How can a helical protein cover a surface of strands and loops where oily side chains lie among charged groups and exposed backbone? Burying the oily patches releases water, but any polar group buried with them needs a new partner. Here that surface belongs to a bacterial DUF3224 domain-containing protein, and the designs are variants of a 94-residue minibinder. All structures are modeled, and every verdict on binding is a prediction drawn from them, not a measurement.

Target: MTRIATGTFDVQLTPQPATPGHEASQVGRMAISKRFHGDLAGTSLGEMLAHRTEVAGSAGYVAMEHVEATLAGREGSFVLMHTGEMNRGQPTLTVQVVPDSGTGGLTGLSGRLSIDIRDGRHFYELAYELT

Starting binder: MTKKEAKKFFKKLKKAVKKAKKEGLKISKKQEKQLDKGFDKYIDLYEEQGIPITPKIVVFFVYDSLFNSALYNGDPDYAENVKILKKILKEFEQ

In silico complex, binder last:
């Protein structure tokens, strides 16, 4: 049975140096820190890798973040994995729970998270199941 | 370059970013503030690892700070901002 969790989050992305010896990779590294509010209440820490192309408005990223939170009264942790792209200004984003990453009260969690930005605020919708 | 030289170069880049707002760059005051917060830590990490600091590394920091956040967020201004900033920062990339 699919359930819906909604809310907002605050996020900080902090550039990181390239891995030593990888300075020519053309891949940027970012640290992710989030605080979630609403049905998902907690924090996350993660990593992002990104590349900008020679075409303005075309880029891509992947990310992973470990979430420690209460989800609708269930306490535990899980990992989100992101794939995002900008294709000449058109964004596409997929955010999913990593299979079997849930712990504690979130054991068996699966789901997809969507993000909507309105007036500089980040809104999320997590469509999830607990098996 | 030295940490002191990198900070001076970074200040020049920040002035160029501010001028780019007159060319239509749409970045928030919060984004500009976060740019300042991250630079010293970024350069300190290079020094701790013994990796040479170069003009390219400083320019890359500016691009990463402004554009990876916008990419992560799917910012509708991303494409135009990248176009404007690349034009303005072109002279600093060498």
């Amino acid at each position: 049975m699919t359930r819906i969790a909604t809310g907002t989050f605050d996020v900080q992305l902090t550039p990181q140096p390239a891995t030593p010896g990888h300075e020519a990779s053309q891949v940027g590294r970012m640290a992710i820190s989030k605080r979630f509010h609403g049905d998902l209440a907690g924090t996350s820490l993660g990593e992002m890798l990104a590349h900008r192309t020679e075409v303005a408005g075309s880029a891509g990223y992947v990310a992973m973040e470990h979430v420690e939170a209460t989800l609708a009264g269930r306490e535990g942790s899980f990992v989100l994995m992101h794939t995002g792209e900008m294709n000449r200004g058109q964004p596409t984003l997929t955010v999913q729970v990593v299979p079997d990453s849930g712990t504690g009260g979130l054991t068996g969690l699966s789901g997809r998270l969507s993000i909507d930005i309105r007036d500089g605020r980040h809104f999320y919708e997590l469509a999830y199941e607990l098996t | 370059m030295t940490k002191k030289e990198a900070k001076k170069f970074f200040k020049k880049l920040k002035k160029a970013v501010k001028k780019a707002k007159k060319e239509g760059l749409k970045i928030s005051k919060k984004q500009e503030k976060q740019l300042d917060k991250g630079f010293d830590k970024y350069i300190d990490l290079y020094e701790e690892q013994g990796i040479p600091i170069t003009p390219k590394i400083v320019v890359f920091f500016v691009y990463d700070s402004l554009f990876n956040s916008a990419l992560y967020n799917g910012d509708p201004d991303y494409a135009e901002n990248v176009k404007i900033l690349k034009k303005i920062l072109k002279e600093f990339e060498q």

Each trial is compared with the parent, meaning the best design so far. Substitutions are always in the binder and carry forward only when a variant becomes the parent.

## Trial 1: Positions 46 and 49

Q: In helix 3, binder Y46 rests on target P17, and binder Q49 grazes target A18 and P20. What do Y46→W and Q49→A do?

A: Predicted affinity decreases sharply. No reliable bound arrangement emerges, so contacts cannot show which substitution is responsible.

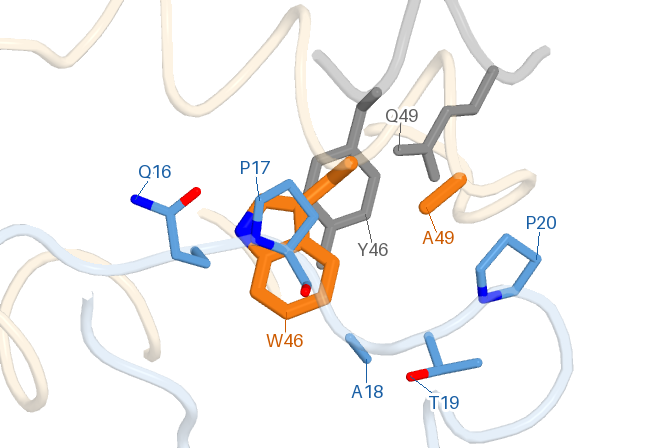
Y46→W and Q49→A, overlaid on the parent's pose near target P17, A18 and P20, with old side chains gray, new ones orange and target residues blue. These views use one predicted model apiece and draw its polar contacts as dashes; a bond that most other predictions lack is treated as absent in the text.

## Trial 2: Positions 72 and 73

Q: In helix 4, binder Y72 contacts target L13, M48, Y61 and H82 and hydrogen-bonds to K34. Binder N73 touches target I117 and hydrogen-bonds to H122. How do Y72→H and N73→D fare?

A: Predicted binding is greatly improved, and this becomes the parent. H72 lies against target F9, L13 and Y61 and keeps the K34 bond, while D73 retains asparagine's contacts. Aspartate may be a stronger hydrogen-bond acceptor for target H122, but this trial cannot separate the substitutions.

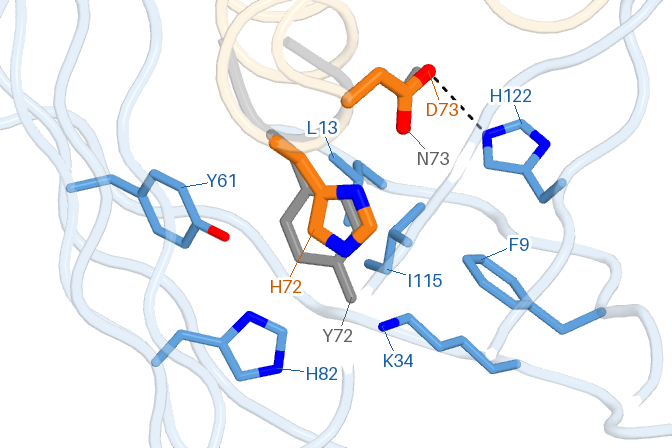
Y72→H and N73→D with target F9, K34, Y61 and H122.

## Trial 3: Position 51

Q: Binder loop residue I51 only skims target A18, P20 and E23. What follows from I51→R?

A: Predicted affinity increases, and R51 is carried forward. It covers target P20, hydrogen-bonds to the A18 backbone and forms a salt bridge with E23. Arginine's reach and positive charge probably suit this acid-bearing loop.

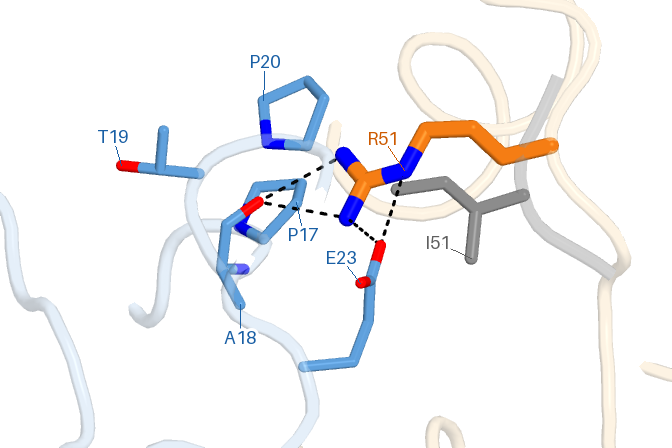
I51→R beside target A18, P20 and E23.

## Trial 4: Position 72

Q: Binder H72 touches target F9 and L13 and hydrogen-bonds to K34. Does H72→Y matter?

A: Predicted binding is essentially unchanged, so the parent keeps histidine. Tyrosine preserves those contacts and adds target M48, Y61 and H82 without evident benefit. Either ring seems adequate, which points to N73→D as the source of trial 2's gain.

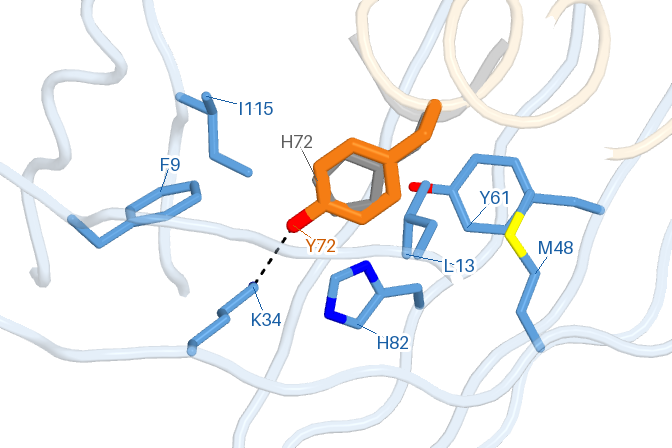
H72→Y among target F9, L13, K34, Y61 and H82.

## Trial 5: Position 71

Q: In helix 4, binder L71 lies across target A59, G60 and Y61. What is the effect of L71→V?

A: Predicted affinity decreases. Valine still meets target A59 and Y61 but misses G60. Glycine has no side chain to offer, so the longer leucine probably fills the space above it better.

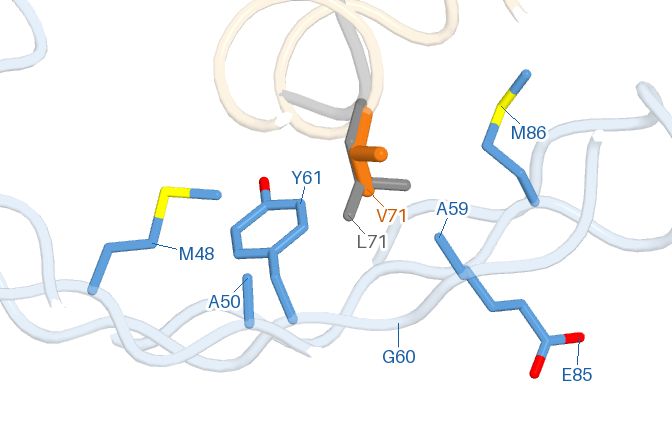
L71→V over target A59, G60 and Y61.

## Trial 6: Positions 42, 69, 72 and 78

Q: Binder Y42 covers target P15 through P17, and binder S69 grazes target L13. Binder H72 bonds to target K34, and binder Y78 covers target G57, A59 and M86. What comes of Y42→F, S69→M, H72→E and Y78→L?

A: Predicted binding is greatly reduced, and the binder cannot be placed with confidence. Removing two interface rings may contribute, but no substitution is isolated.

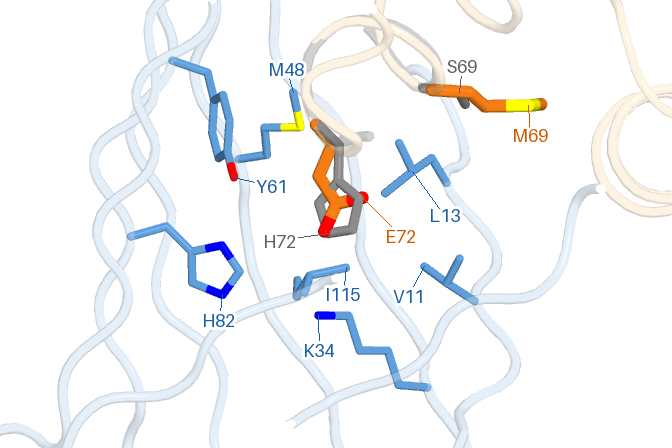
H72→E and S69→M near target L13, K34 and Y61.

## Trial 7: Positions 72, 73, 78 and 86

Q: Binder H72 and D73 bond to target K34 and H122, respectively. In helix 5, binder Y78 covers target G57, A59 and M86, and binder K86 brushes target T53 and E54. What about H72→K, D73→Y, Y78→M and K86→Q?

A: Predicted affinity decreases steeply, with no dependable pose to inspect. Placing lysine near target K34 and removing the acid beside target H122 are both possible costs.

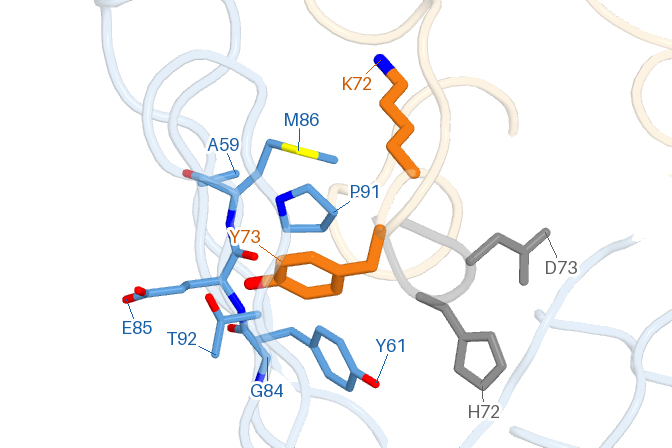
H72→K and D73→Y, overlaid on the parent's pose, with target Y61, M86 and P91.

## Trial 8: Positions 34 and 78

Q: Binder Q34, in helix 2, lightly touches target Q12 and L13, while binder Y78 sits on target G57, A59 and M86. How do Q34→E and Y78→F compare with the parent?

A: Predicted binding is reduced. F78 keeps the same partners, E34 grazes only target Q12, and binder N68 loses its hydrogen bond to target R52. Either the added charge or the missing hydroxyl could be responsible.

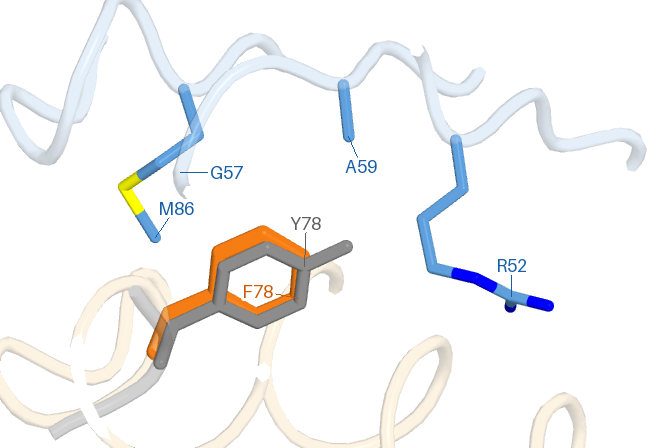
Y78→F beside target R52, G57, A59 and M86.

## Trial 9: Position 64

Q: Binder D64, in helix 4, touches target P15 and forms a salt bridge with R52. What does D64→Q do?

A: A large decrease in predicted affinity follows. Glutamine contacts target P15, G28 and M30 and bonds to the R29 backbone, but target R52 loses both the salt bridge and its bond to binder N68. The new contacts apparently cannot replace that charge pairing.

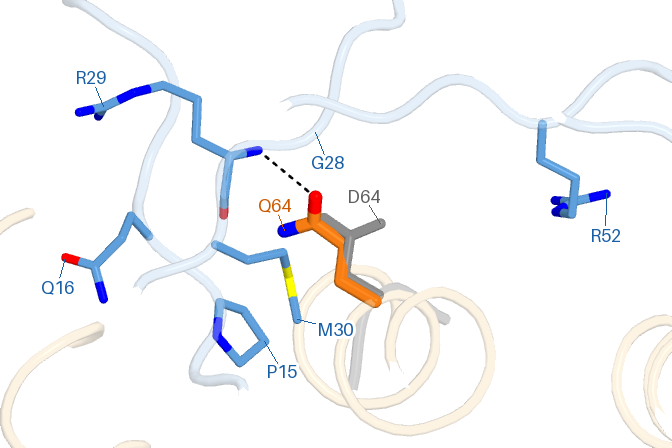
D64→Q with target P15, R29, M30 and R52.

## Trial 10: Position 68

Q: One helical turn along, binder N68 meets target M30 and hydrogen-bonds to R52. How does N68→W fare?

A: Predicted affinity decreases. Tryptophan spreads over target M30, M48, A50, H51 and R52, but the hydrogen bond disappears, and binder S65 and F67 lose contacts. A small polar group probably fits here without disturbing its neighbors.

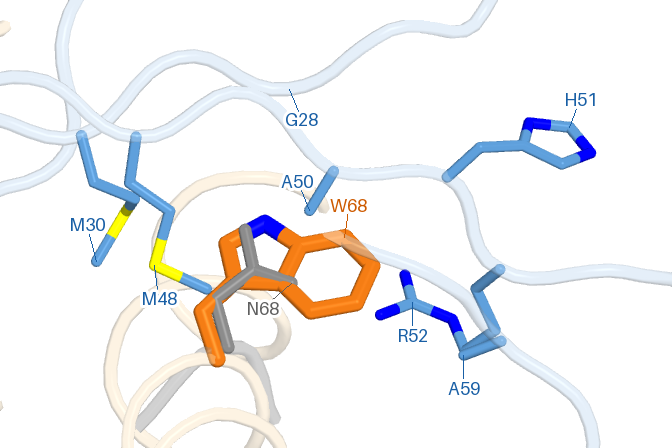
N68→W against target M30, M48, A50 and R52.

## Trial 11: Positions 49 and 75

Q: Binder Q49 just reaches target P20, and binder loop residue D75 skims target M86. What happens with Q49→M and D75→P?

A: Predicted binding is strongly reduced, and no trustworthy complex emerges. Proline might distort the binder's loop, although the methionine cannot be excluded as a cause.

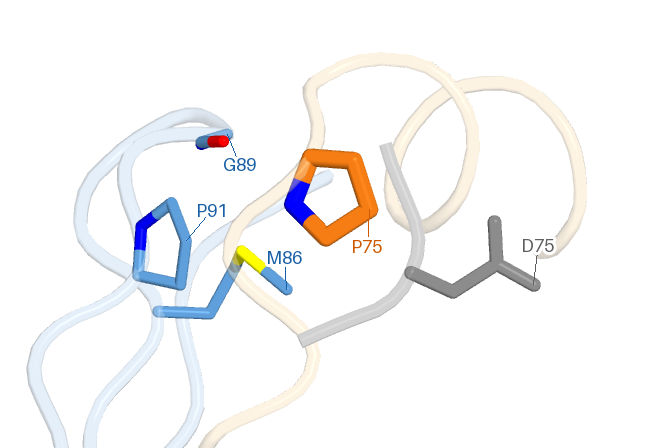
D75→P, overlaid on the parent's pose, near target M86, G89 and P91.

## Trial 12: Position 38

Q: Binder G38, in a loop, makes glancing contact with target T14. What does G38→H bring?

A: Predicted binding is reduced. Histidine reaches target P15, but binder K37 and S65 lose contacts, and binder N68 no longer bonds to target R52. The added bulk may shift how the binder sits.

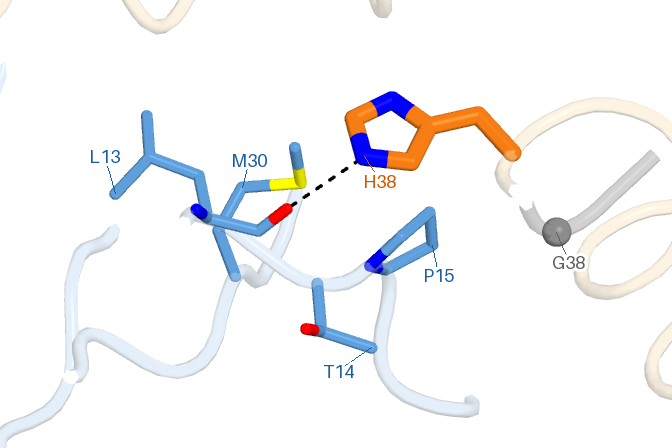
G38→H near target T14 and P15, with the parent overlaid on the variant's pose.

## Trial 13: Positions 42, 67, 69 and 73

Q: Binder Y42 covers target P15 through P17, and binder F67 leans on target R52. Binder S69 grazes target L13, and binder D73 bonds to target H122. What results from Y42→F, F67→G, S69→E and D73→N?

A: Predicted affinity decreases greatly. F42 keeps its partners, E69 meets target V11, and N73 still bonds to target H122, but G67 makes no lasting contact. Lost packing, a more flexible helix and rearranged charges could all contribute.

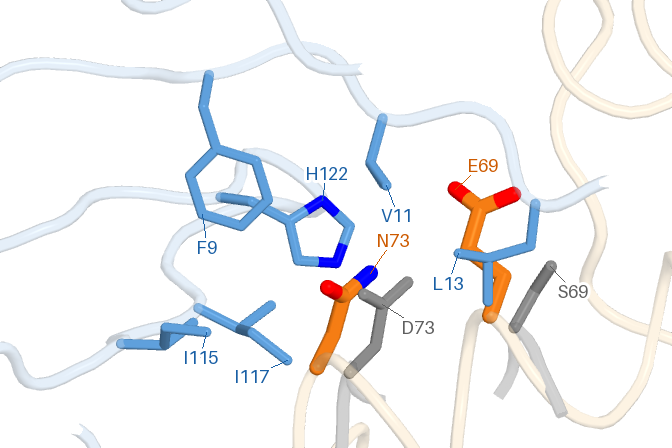
D73→N and S69→E with target F9, V11 and H122.

## Trial 14: Positions 45, 46, 72 and 74

Q: Binder L45 and Y46 rest on target P17, and binder H72 meets target F9, L13 and K34. Binder loop residue G74 scarcely reaches target M86 and P91. What do L45→Q, Y46→L, H72→Y and G74→R do?

A: Predicted binding is improved, and all four enter the parent. Q45 and L46 stay on target P17, while Y72 adds target Y61 and H82. R74 lies along target P91 and L93 and hydrogen-bonds to the I115 backbone. That extra foothold is a plausible contributor, though it is not tested alone.

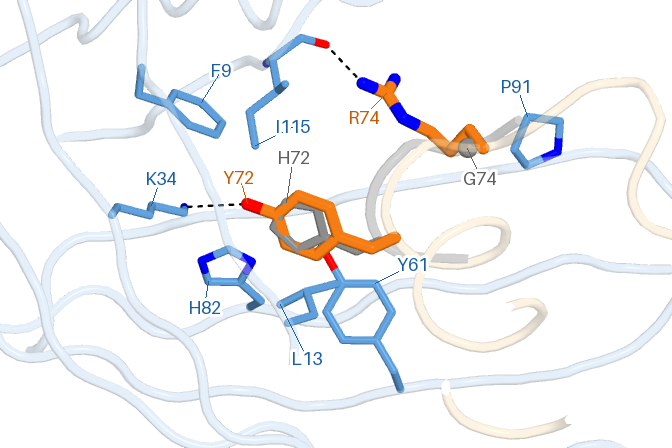
H72→Y and G74→R with target K34, Y61, P91 and I115.

## Trial 15: Positions 34, 42, 63 and 78

Q: Binder Q34 now hydrogen-bonds to the target L13 backbone. Binder Y42 covers target P15 through P17, binder Y63 brushes target R52, and binder Y78 covers target G57, A59 and M86. How do Q34→V, Y42→F, Y63→F and Y78→H fare?

A: Predicted affinity decreases substantially. Both phenylalanines make contact, but V34 cannot form the backbone bond and H78 only skims the target. Those two losses may share the blame.

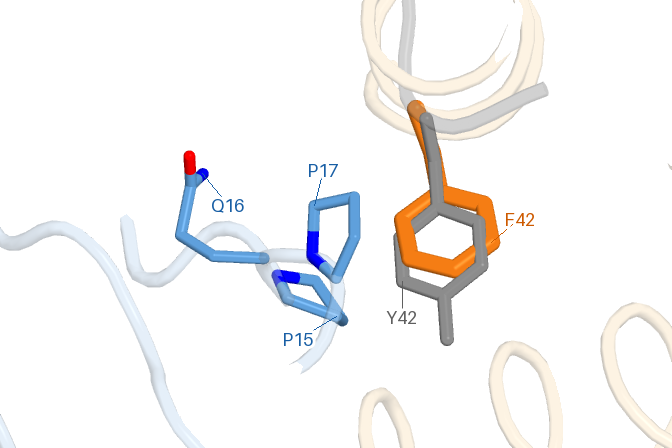
Y42→F against target P15, Q16 and P17.

## Trial 16: Positions 30 and 83

Q: Binder K30, in helix 2, grazes target G120, and binder K83, in helix 5, touches target A56. What follows from K30→S and K83→L?

A: Predicted binding stays about the same, and the parent is retained. S30 has no persistent contact, while L83 still meets target A56. Neither lysine's charge appears important.

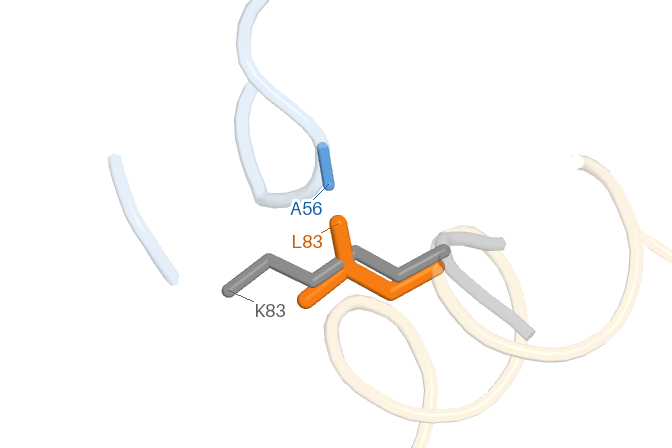
K83→L beside target A56.

## Trial 17: Positions 12 and 72

Q: Binder K12, in helix 1, has no stable target contact. Binder Y72 sits among target F9, L13, Y61 and H82 and bonds to K34. What about K12→L and Y72→E?

A: Predicted binding is sharply reduced. E72 forms a salt bridge with target K34 and touches Y61 and I115, but lies close to the negative E65. Repulsion and lost ring packing are likely causes, although K12→L could also affect the fold.

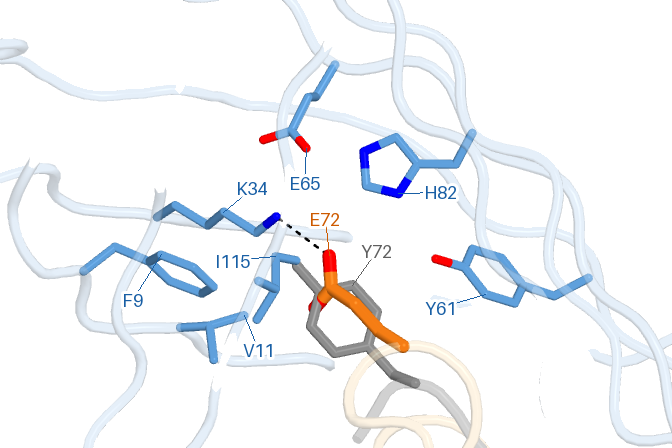
Y72→E with target K34, Y61, E65 and I115.

## Trial 18: Positions 45, 68, 72 and 74

Q: Binder Q45 touches target P17. Binder N68, Y72 and R74 hydrogen-bond to target R52, K34 and the I115 backbone, respectively. What comes of Q45→I, N68→V, Y72→H and R74→W?

A: There is a large decrease in predicted affinity. I45 stays on target P17, V68 meets target L13 and M30, and W74 spreads around target M86 and P91. All three hydrogen bonds vanish, however, and the new packing probably fails to compensate.

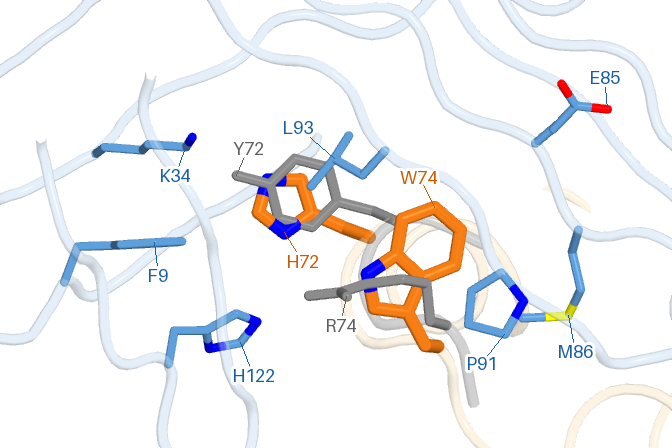
Y72→H and R74→W near target F9, K34, M86 and P91.

## Trial 19: Positions 51 and 65

Q: Binder R51 engages target A18, P20 and E23, while binder S65, in helix 4, touches target P15. What is the effect of R51→Q and S65→P?

A: Predicted binding is greatly reduced, and the binder's placement is uncertain. Glutamine cannot form a salt bridge and proline tends to break helices, so either could be responsible.

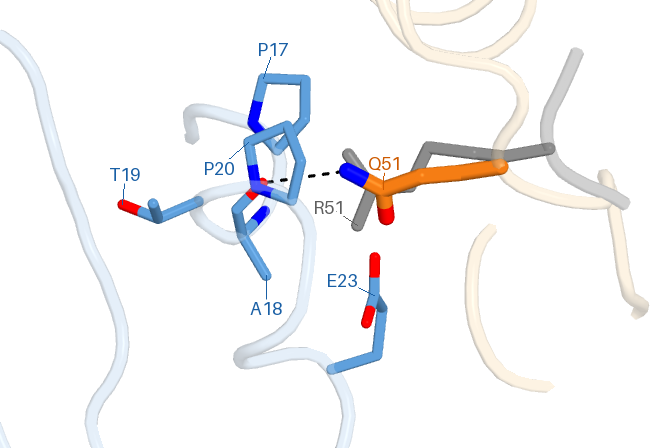
R51→Q beside target A18, P20 and E23.

## What this target wants

The best design overall comes from trial 14. It differs from the start by L45→Q, Y46→L, I51→R, N73→D and G74→R, and its predicted affinity is much higher.

Final binder: MTKKEAKKFFKKLKKAVKKAKKEGLKISKKQEKQLDKGFDKYIDQLEEQGRPITPKIVVFFVYDSLFNSALYDRDPDYAENVKILKKILKEFEQ

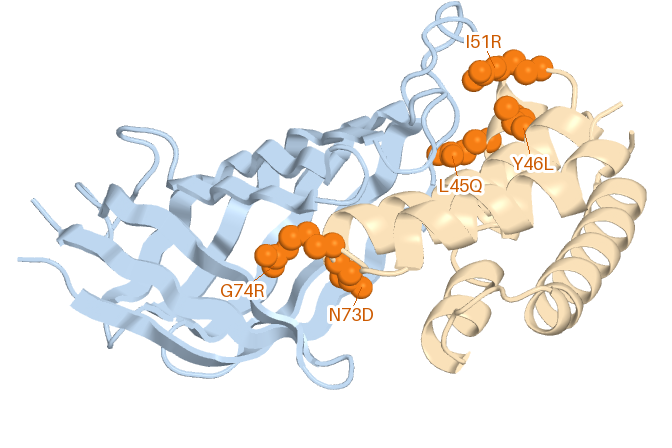
The whole final complex, with the target pale blue, the binder pale orange and side chains that differ from the start as orange spheres.

The predictions favor an interface centered on binder helix 4. An acid at 64 and a small hydrogen-bonding side chain at 68 serve target R52, while leucine at 71 spans target A59 through Y61. Position 72 suits a ring that can bond to target K34, either tyrosine or histidine, and 73 appears to prefer aspartate beside target H122.

Around that center, arginine at binder position 51 is favored opposite target E23. The best design also places binder R74 at the target I115 backbone, binder Y42 over target P15 through P17, and binder Y78 over target A59 and M86, though these positions are varied only in combination.

The predictions argue against neutralizing binder position 64, shortening 71 or adding bulk at 38 or 68. With less certainty, they also disfavor an acid at 72 and proline at 65 or 75. Extra contact is not expected to help when it costs a well-placed salt bridge or hydrogen bond.